# Designing a minibinder against a DUF1330 domain-containing protein

A helical surface that mixes oily side chains with charged and polar ones poses an awkward problem: a binder has to cover the hydrophobic part without cutting the polar groups off from water or a partner. An 88-residue minibinder faced such a site on a DUF1330 domain-containing protein from Pseudomonadota. All structures and outcomes here came from computation, and none was checked in the laboratory.

Target sequence: MKGYWLILGSDVKDAVAQDQYAALWKPIASRFQAKVRVLDASVVLREAHTTRRVVVVEFPSVALARACYDDAAYQDAIQFALVASHRELLIIEGDLA

Starting binder: SKEERLVRQAARLAMEGGKEIRRIFKEAIETKDYEKGVELGKKATKKYIAKVEKEYGYSPKAFRIAKRMLESFLEDSIEKAAEAKANQ

Each candidate was built from the current lead and compared with it, and its mutations were carried forward only if it took over. Mutated positions always belong to the binder.

## Candidate 1: p.Ser59Asn and p.Ser72Tyr

Ser59 lay in a loop with no lasting target contact, while Ser72, on helix 3, rested against target Ala23 and hydrogen-bonded to its backbone. Computed binding fell sharply. The binder could not be placed reliably, and this pair alone could not show which mutation was responsible.

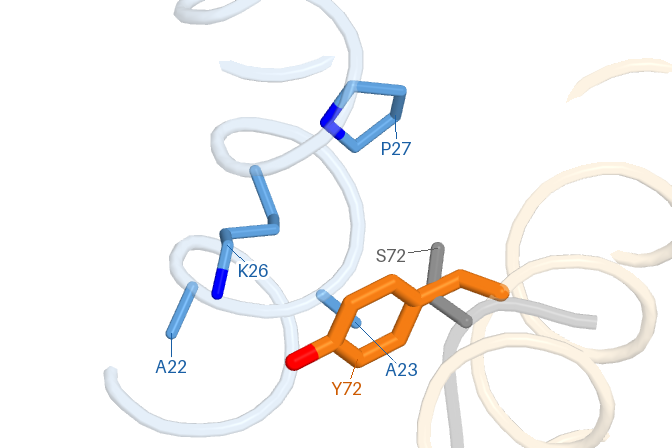
The p.Ser72Tyr site with target Ala22, Ala23, Lys26 and Pro27, showing the old side chain in gray, the new one in orange and the target residues in blue. In every panel, a dashed line is a polar contact in that particular model; the text goes by what most predictions agree on, which may be fewer bonds.

## Candidate 2: p.Ser72Tyr

Tyrosine again replaced the serine touching target Ala23, this time alone. Predicted binding was far weaker, with no dependable binding geometry. This mutation was therefore damaging by itself, probably because the ring could not fit so near the target backbone.

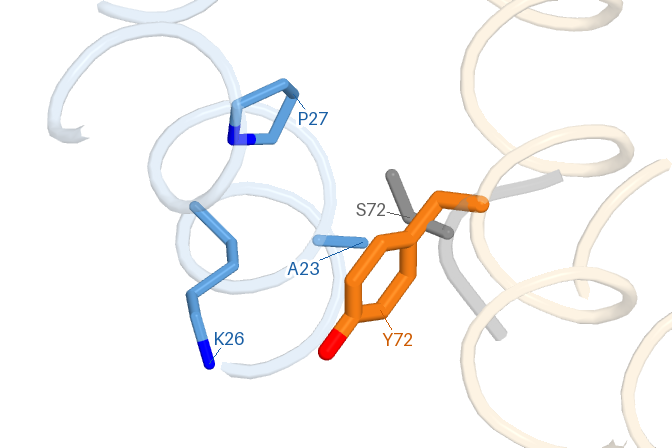
The p.Ser72Tyr site beside target Ala23, Lys26 and Pro27.

## Candidate 3: p.Ala11Met

On helix 1, Ala11 sat against target Phe80. With methionine there, computed binding dropped steeply. No trustworthy complex emerged, suggesting too little room for a long side chain.

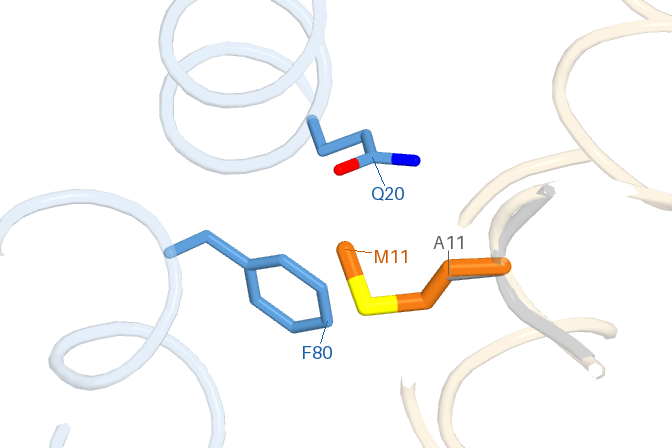
The p.Ala11Met variant overlaid on the earlier pose, with target Gln20 and Phe80.

## Candidate 4: p.Phe73Trp

Phe73, on helix 3, leaned on target Ala23. Tryptophan made predicted binding stronger, and this candidate became the current lead. Trp73 covered target Asp19, Gln20 and Ala23 and hydrogen-bonded to Asp19. Nearby, binder Met69 gained contact with target Ala23, while binder Met15 lost target Gln20. The indole likely helped by offering a broader face and an NH donor that phenylalanine lacks.

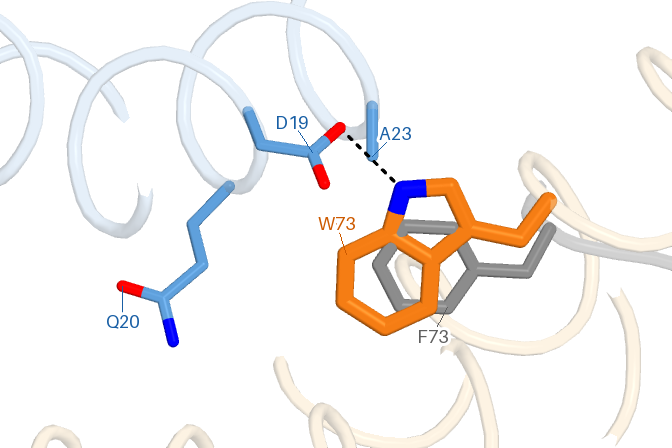
The p.Phe73Trp site with target Asp19, Gln20 and Ala23.

## Candidate 5: p.Arg12Asn

Arg12, on helix 1, only grazed target Gln20. Computed binding went up with asparagine, which joined Trp73 in the current lead. Asn12 hydrogen-bonded to that glutamine, plausibly because a short amide suited the distance better than a long, flexible arginine.

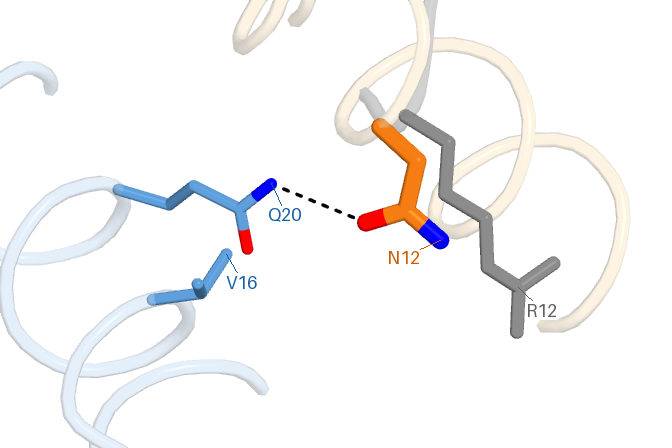
The p.Arg12Asn site with target Val16 and Gln20.

## Candidate 6: p.Glu4Gln and p.Met15Ala

Both positions lay on helix 1, where Glu4 brushed target Gln79 and Met15 lay against target Val16 and Asp19. Predicted binding was essentially unchanged. Gln4 kept the same faint contact, and Ala15 just reached target Val16 and Gln20. The methionine's packing seemed dispensable, unless the mutations offset each other.

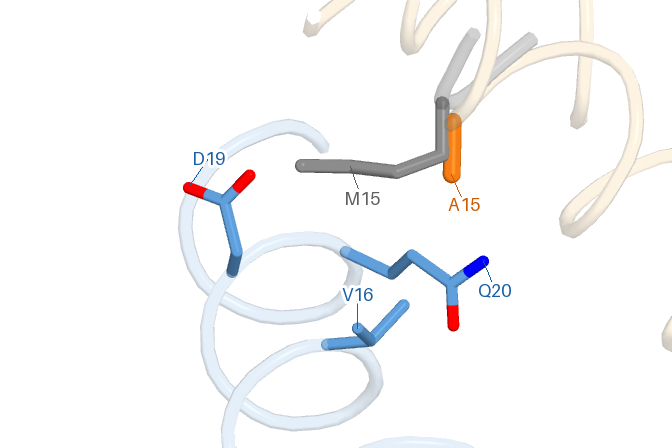
The p.Met15Ala site with target Val16, Asp19 and Gln20.

## Candidate 7: p.Arg8Phe

Arg8, on helix 1, made glancing contact with target Gln79 and Phe80. Phenylalanine left computed binding about level. The ring settled against target Gln79, Phe80 and Val83, but binder Arg68 lost target Leu24 and Pro27, so the gain and loss may have cancelled.

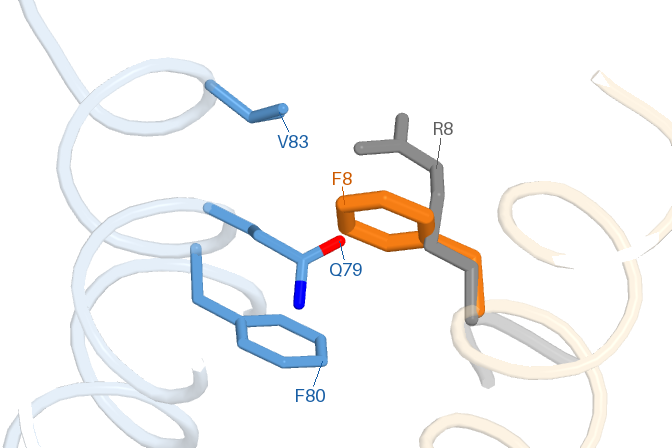
The p.Arg8Phe site with target Gln79, Phe80 and Val83.

## Candidate 8: p.Ala11Gly

In the current lead, Ala11 touched target Phe80 and hydrogen-bonded through its backbone to target Gln20. Glycine made little difference to predicted binding. The backbone bond survived, though the Phe80 contact and binder Asn12's bond to Gln20 disappeared. Apparently the methyl group was not essential.

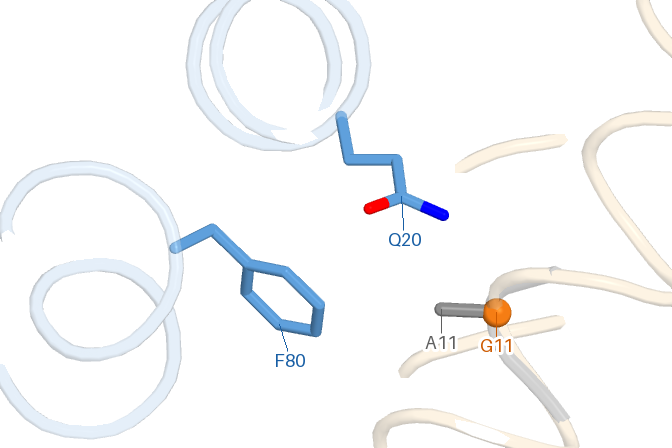
The p.Ala11Gly site with target Gln20 and Phe80.

## Candidate 9: p.Ala11Asn and p.Ser72Leu

This pair replaced Ala11, next to target Gln20 and Phe80, and Ser72, bonded to target Ala23. Computed binding went far down. Asn11 touched the same neighbors without the backbone hydrogen bond, and Leu72 traded Ala23 for target Leu24 and Pro27. Binder Met15 gained target Gln20, but binder Arg22 and Lys61 lost their salt bridges and binder Arg68 left target Leu24. The added bulk may have shifted the interface, though neither mutation's share could be separated.

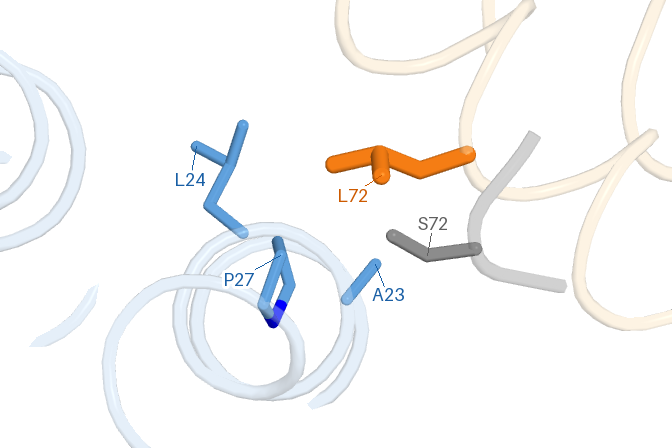
The p.Ser72Leu site with target Ala23, Leu24 and Pro27.

## Candidate 10: p.Ala11Leu

Leucine took the place of the alanine beside target Gln20 and Phe80. The result was much weaker predicted binding. The binder's placement became uncertain, as with methionine, which again suggested crowding.

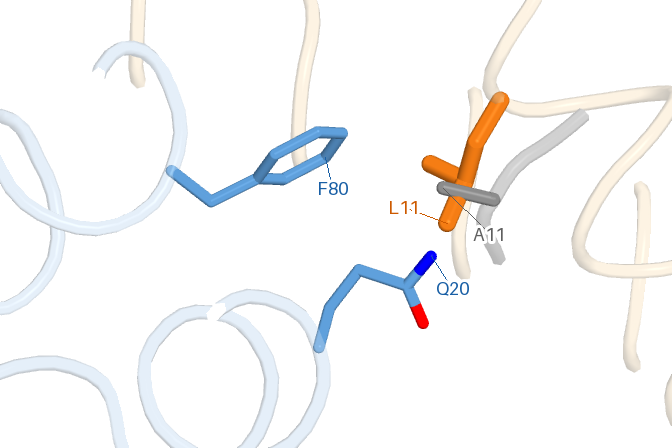
The p.Ala11Leu site with target Gln20 and Phe80.

## Candidate 11: p.Arg22Tyr

Arg22, on helix 1, formed a salt bridge with target Asp19. Tyrosine sent computed binding sharply down. It found no lasting partner, and the binder sat differently on the target. The charge pair may have helped set the orientation, a role that a neutral ring could not fill.

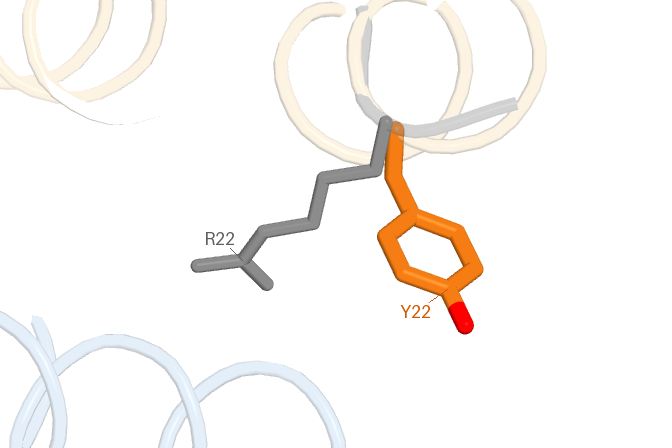
The p.Arg22Tyr site, with the old binder superimposed on the new pose and no target residue near enough to draw.

## Candidate 12: p.Lys61Tyr and p.Ser72Met

On helix 3, Lys61 paired with target Asp76, and Ser72 bonded to the backbone of target Ala23. Predicted binding weakened greatly. There was no reliable arrangement to inspect, so the lost charge, crowding at position 72, or both could have been responsible.

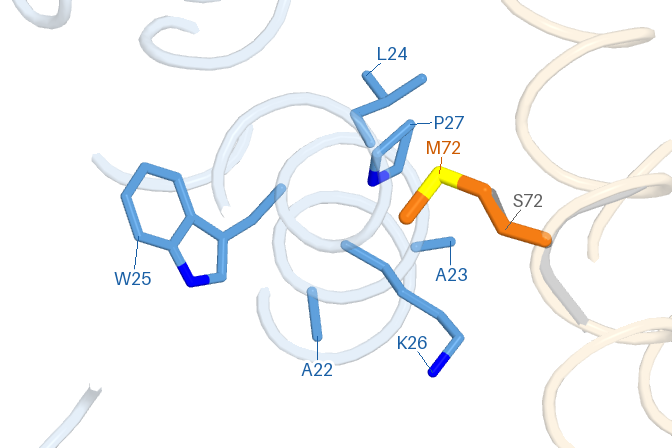
The p.Ser72Met site overlaid on the earlier pose, with target Ala22 through Pro27.

## Candidate 13: p.Arg8His and p.Asn12Tyr

Arg8 skimmed target Gln79 and Phe80, while Asn12 hydrogen-bonded to target Gln20. A large fall in computed binding followed, and the complex was poorly defined. Replacing the short amide with a bulky ring was a plausible cause, but histidine could not be excluded.

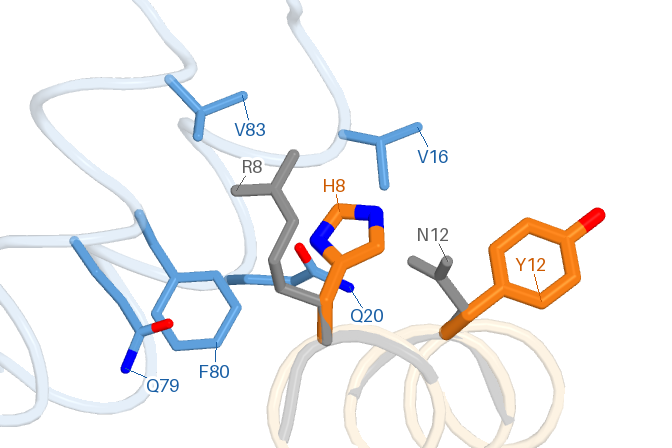
The p.Arg8His and p.Asn12Tyr variant overlaid on the earlier pose, with target Val16, Gln20, Gln79, Phe80 and Val83.

## Candidate 14: p.Ser72Glu

Glutamate replaced the serine bonded to target Ala23. Predicted binding was weaker. Glu72 rested on target Pro27 instead, binder Arg68 lost that proline, and binder Trp73 lost its hydrogen bond to target Asp19. The longer side chain seemed unable to reproduce serine's close fit.

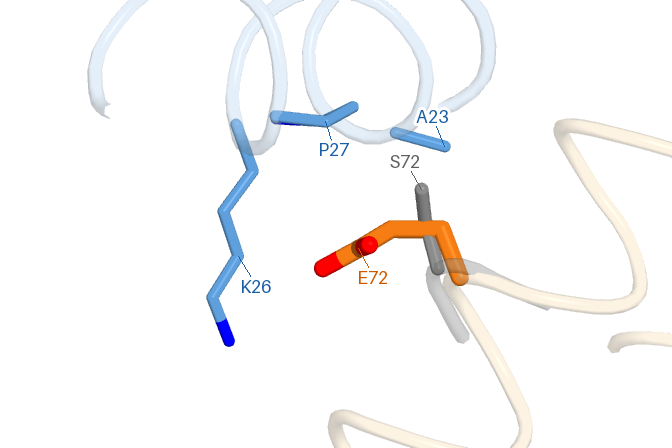
The p.Ser72Glu site with target Ala23, Lys26 and Pro27.

## Candidate 15: p.Arg64Asn

Arg64, on helix 3, made a salt bridge with target Asp76. Computed binding held roughly steady with asparagine. Asn64 had no persistent target contact, so perhaps binder Lys61, which paired with the same aspartate, was enough.

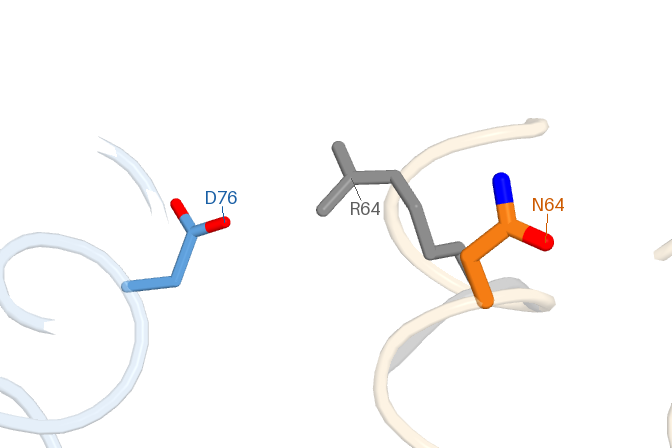
The p.Arg64Asn site with target Asp76.

## Candidate 16: p.Arg8Leu

Leucine replaced the arginine that lightly touched target Gln79 and Phe80. Predicted binding became far weaker, and no convincing placement was found. The contacts did not explain this, especially as phenylalanine had been tolerated.

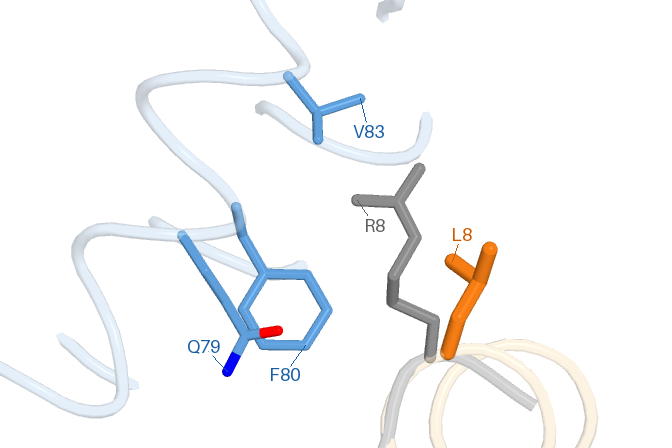
The p.Arg8Leu variant overlaid on the earlier pose, with target Gln79, Phe80 and Val83.

## Candidate 17: p.Met15Ser and p.Arg68Ala

Met15 contacted target Val16 and Asp19, while Arg68, on helix 3, lay across target Leu24 and Pro27. Computed binding rose, and both mutations entered the current lead. Ser15 hydrogen-bonded to target Gln20, and Ala68 scarcely reached Leu24. The new bond, the removal of long flexible side chains, or both may have helped, but neither mutation was tried alone.

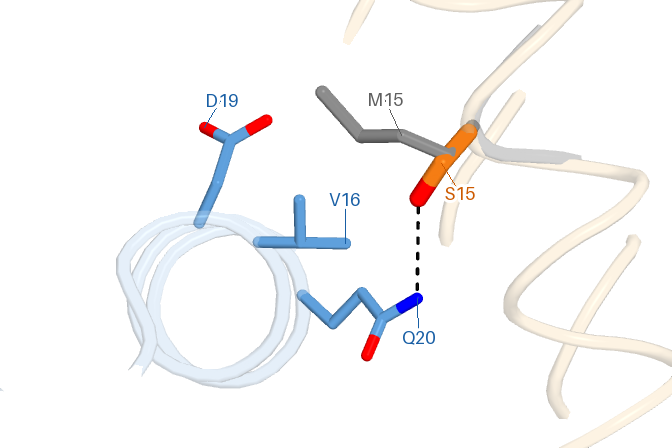
The p.Met15Ser site with target Val16, Asp19 and Gln20.

## Candidate 18: p.Ala11Ile

Ala11 still met target Phe80 and made its backbone bond to target Gln20. With isoleucine, predicted binding was much weaker. Ile11 touched Phe80, but binder Val7 and Ile65 lost that ring, and positions 11 and 12 lost their bonds to Gln20. The branched side chain probably wedged the surfaces apart.

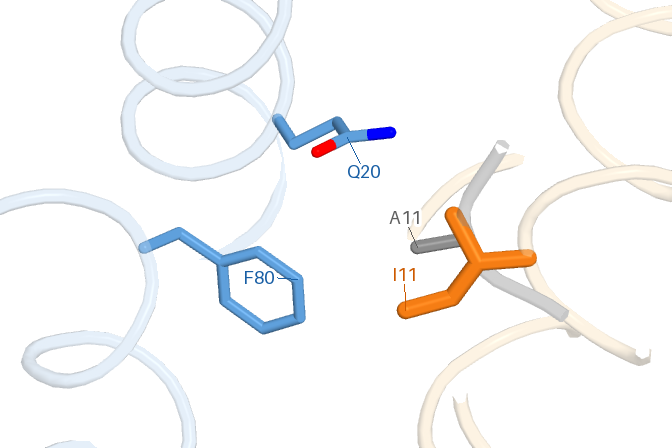
The p.Ala11Ile site with target Gln20 and Phe80.

## The design with p.Arg12Asn, p.Met15Ser, p.Arg68Ala and p.Phe73Trp

Candidate 17 ranked highest overall, with a confidently modelled interface and far stronger predicted binding than the start.

Final binder: SKEERLVRQAANLASEGGKEIRRIFKEAIETKDYEKGVELGKKATKKYIAKVEKEYGYSPKAFRIAKAMLESWLEDSIEKAAEAKANQ

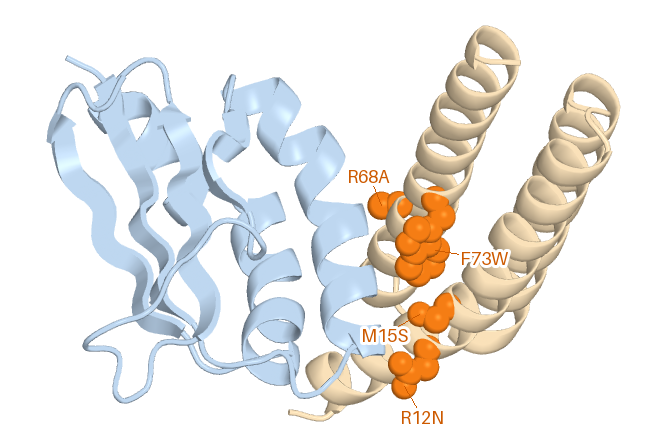
The whole final complex, with the target in pale blue, the binder in pale orange and side chains that differ from the start as orange spheres.

## What this target wants from a binder

The predictions favored a close hydrophobic fit, with binder Val7, Ala11, Ile65 and Met69 around target Phe80, and the last two also covering target Leu24. Beside that patch, they favored short polar partners for target Gln20: binder Asn12 and Ser15 (the latter introduced together with Ala68), supported by the backbone of Ala11. Tryptophan at binder position 73 supplied both packing and a hydrogen bond to target Asp19.

Complementary charges completed the modelled interface. Binder Arg22 paired with target Asp19 and appeared worth keeping. Binder Lys61 and Arg64 met target Asp76, although Arg64 was replaceable. The binder's own Asp76 and Glu79, which were never varied, paired with target Lys26.

Above all, the predictions favored small residues where the helices came close: alanine or glycine at binder position 11, and serine at 72 against the backbone of target Ala23. Binder position 8, finally resting on target Val83, accepted arginine or phenylalanine. The choices to avoid were leucine at 8, tyrosine at 22 and added bulk at 11 or 72, where every larger side chain tried came with weaker predicted binding.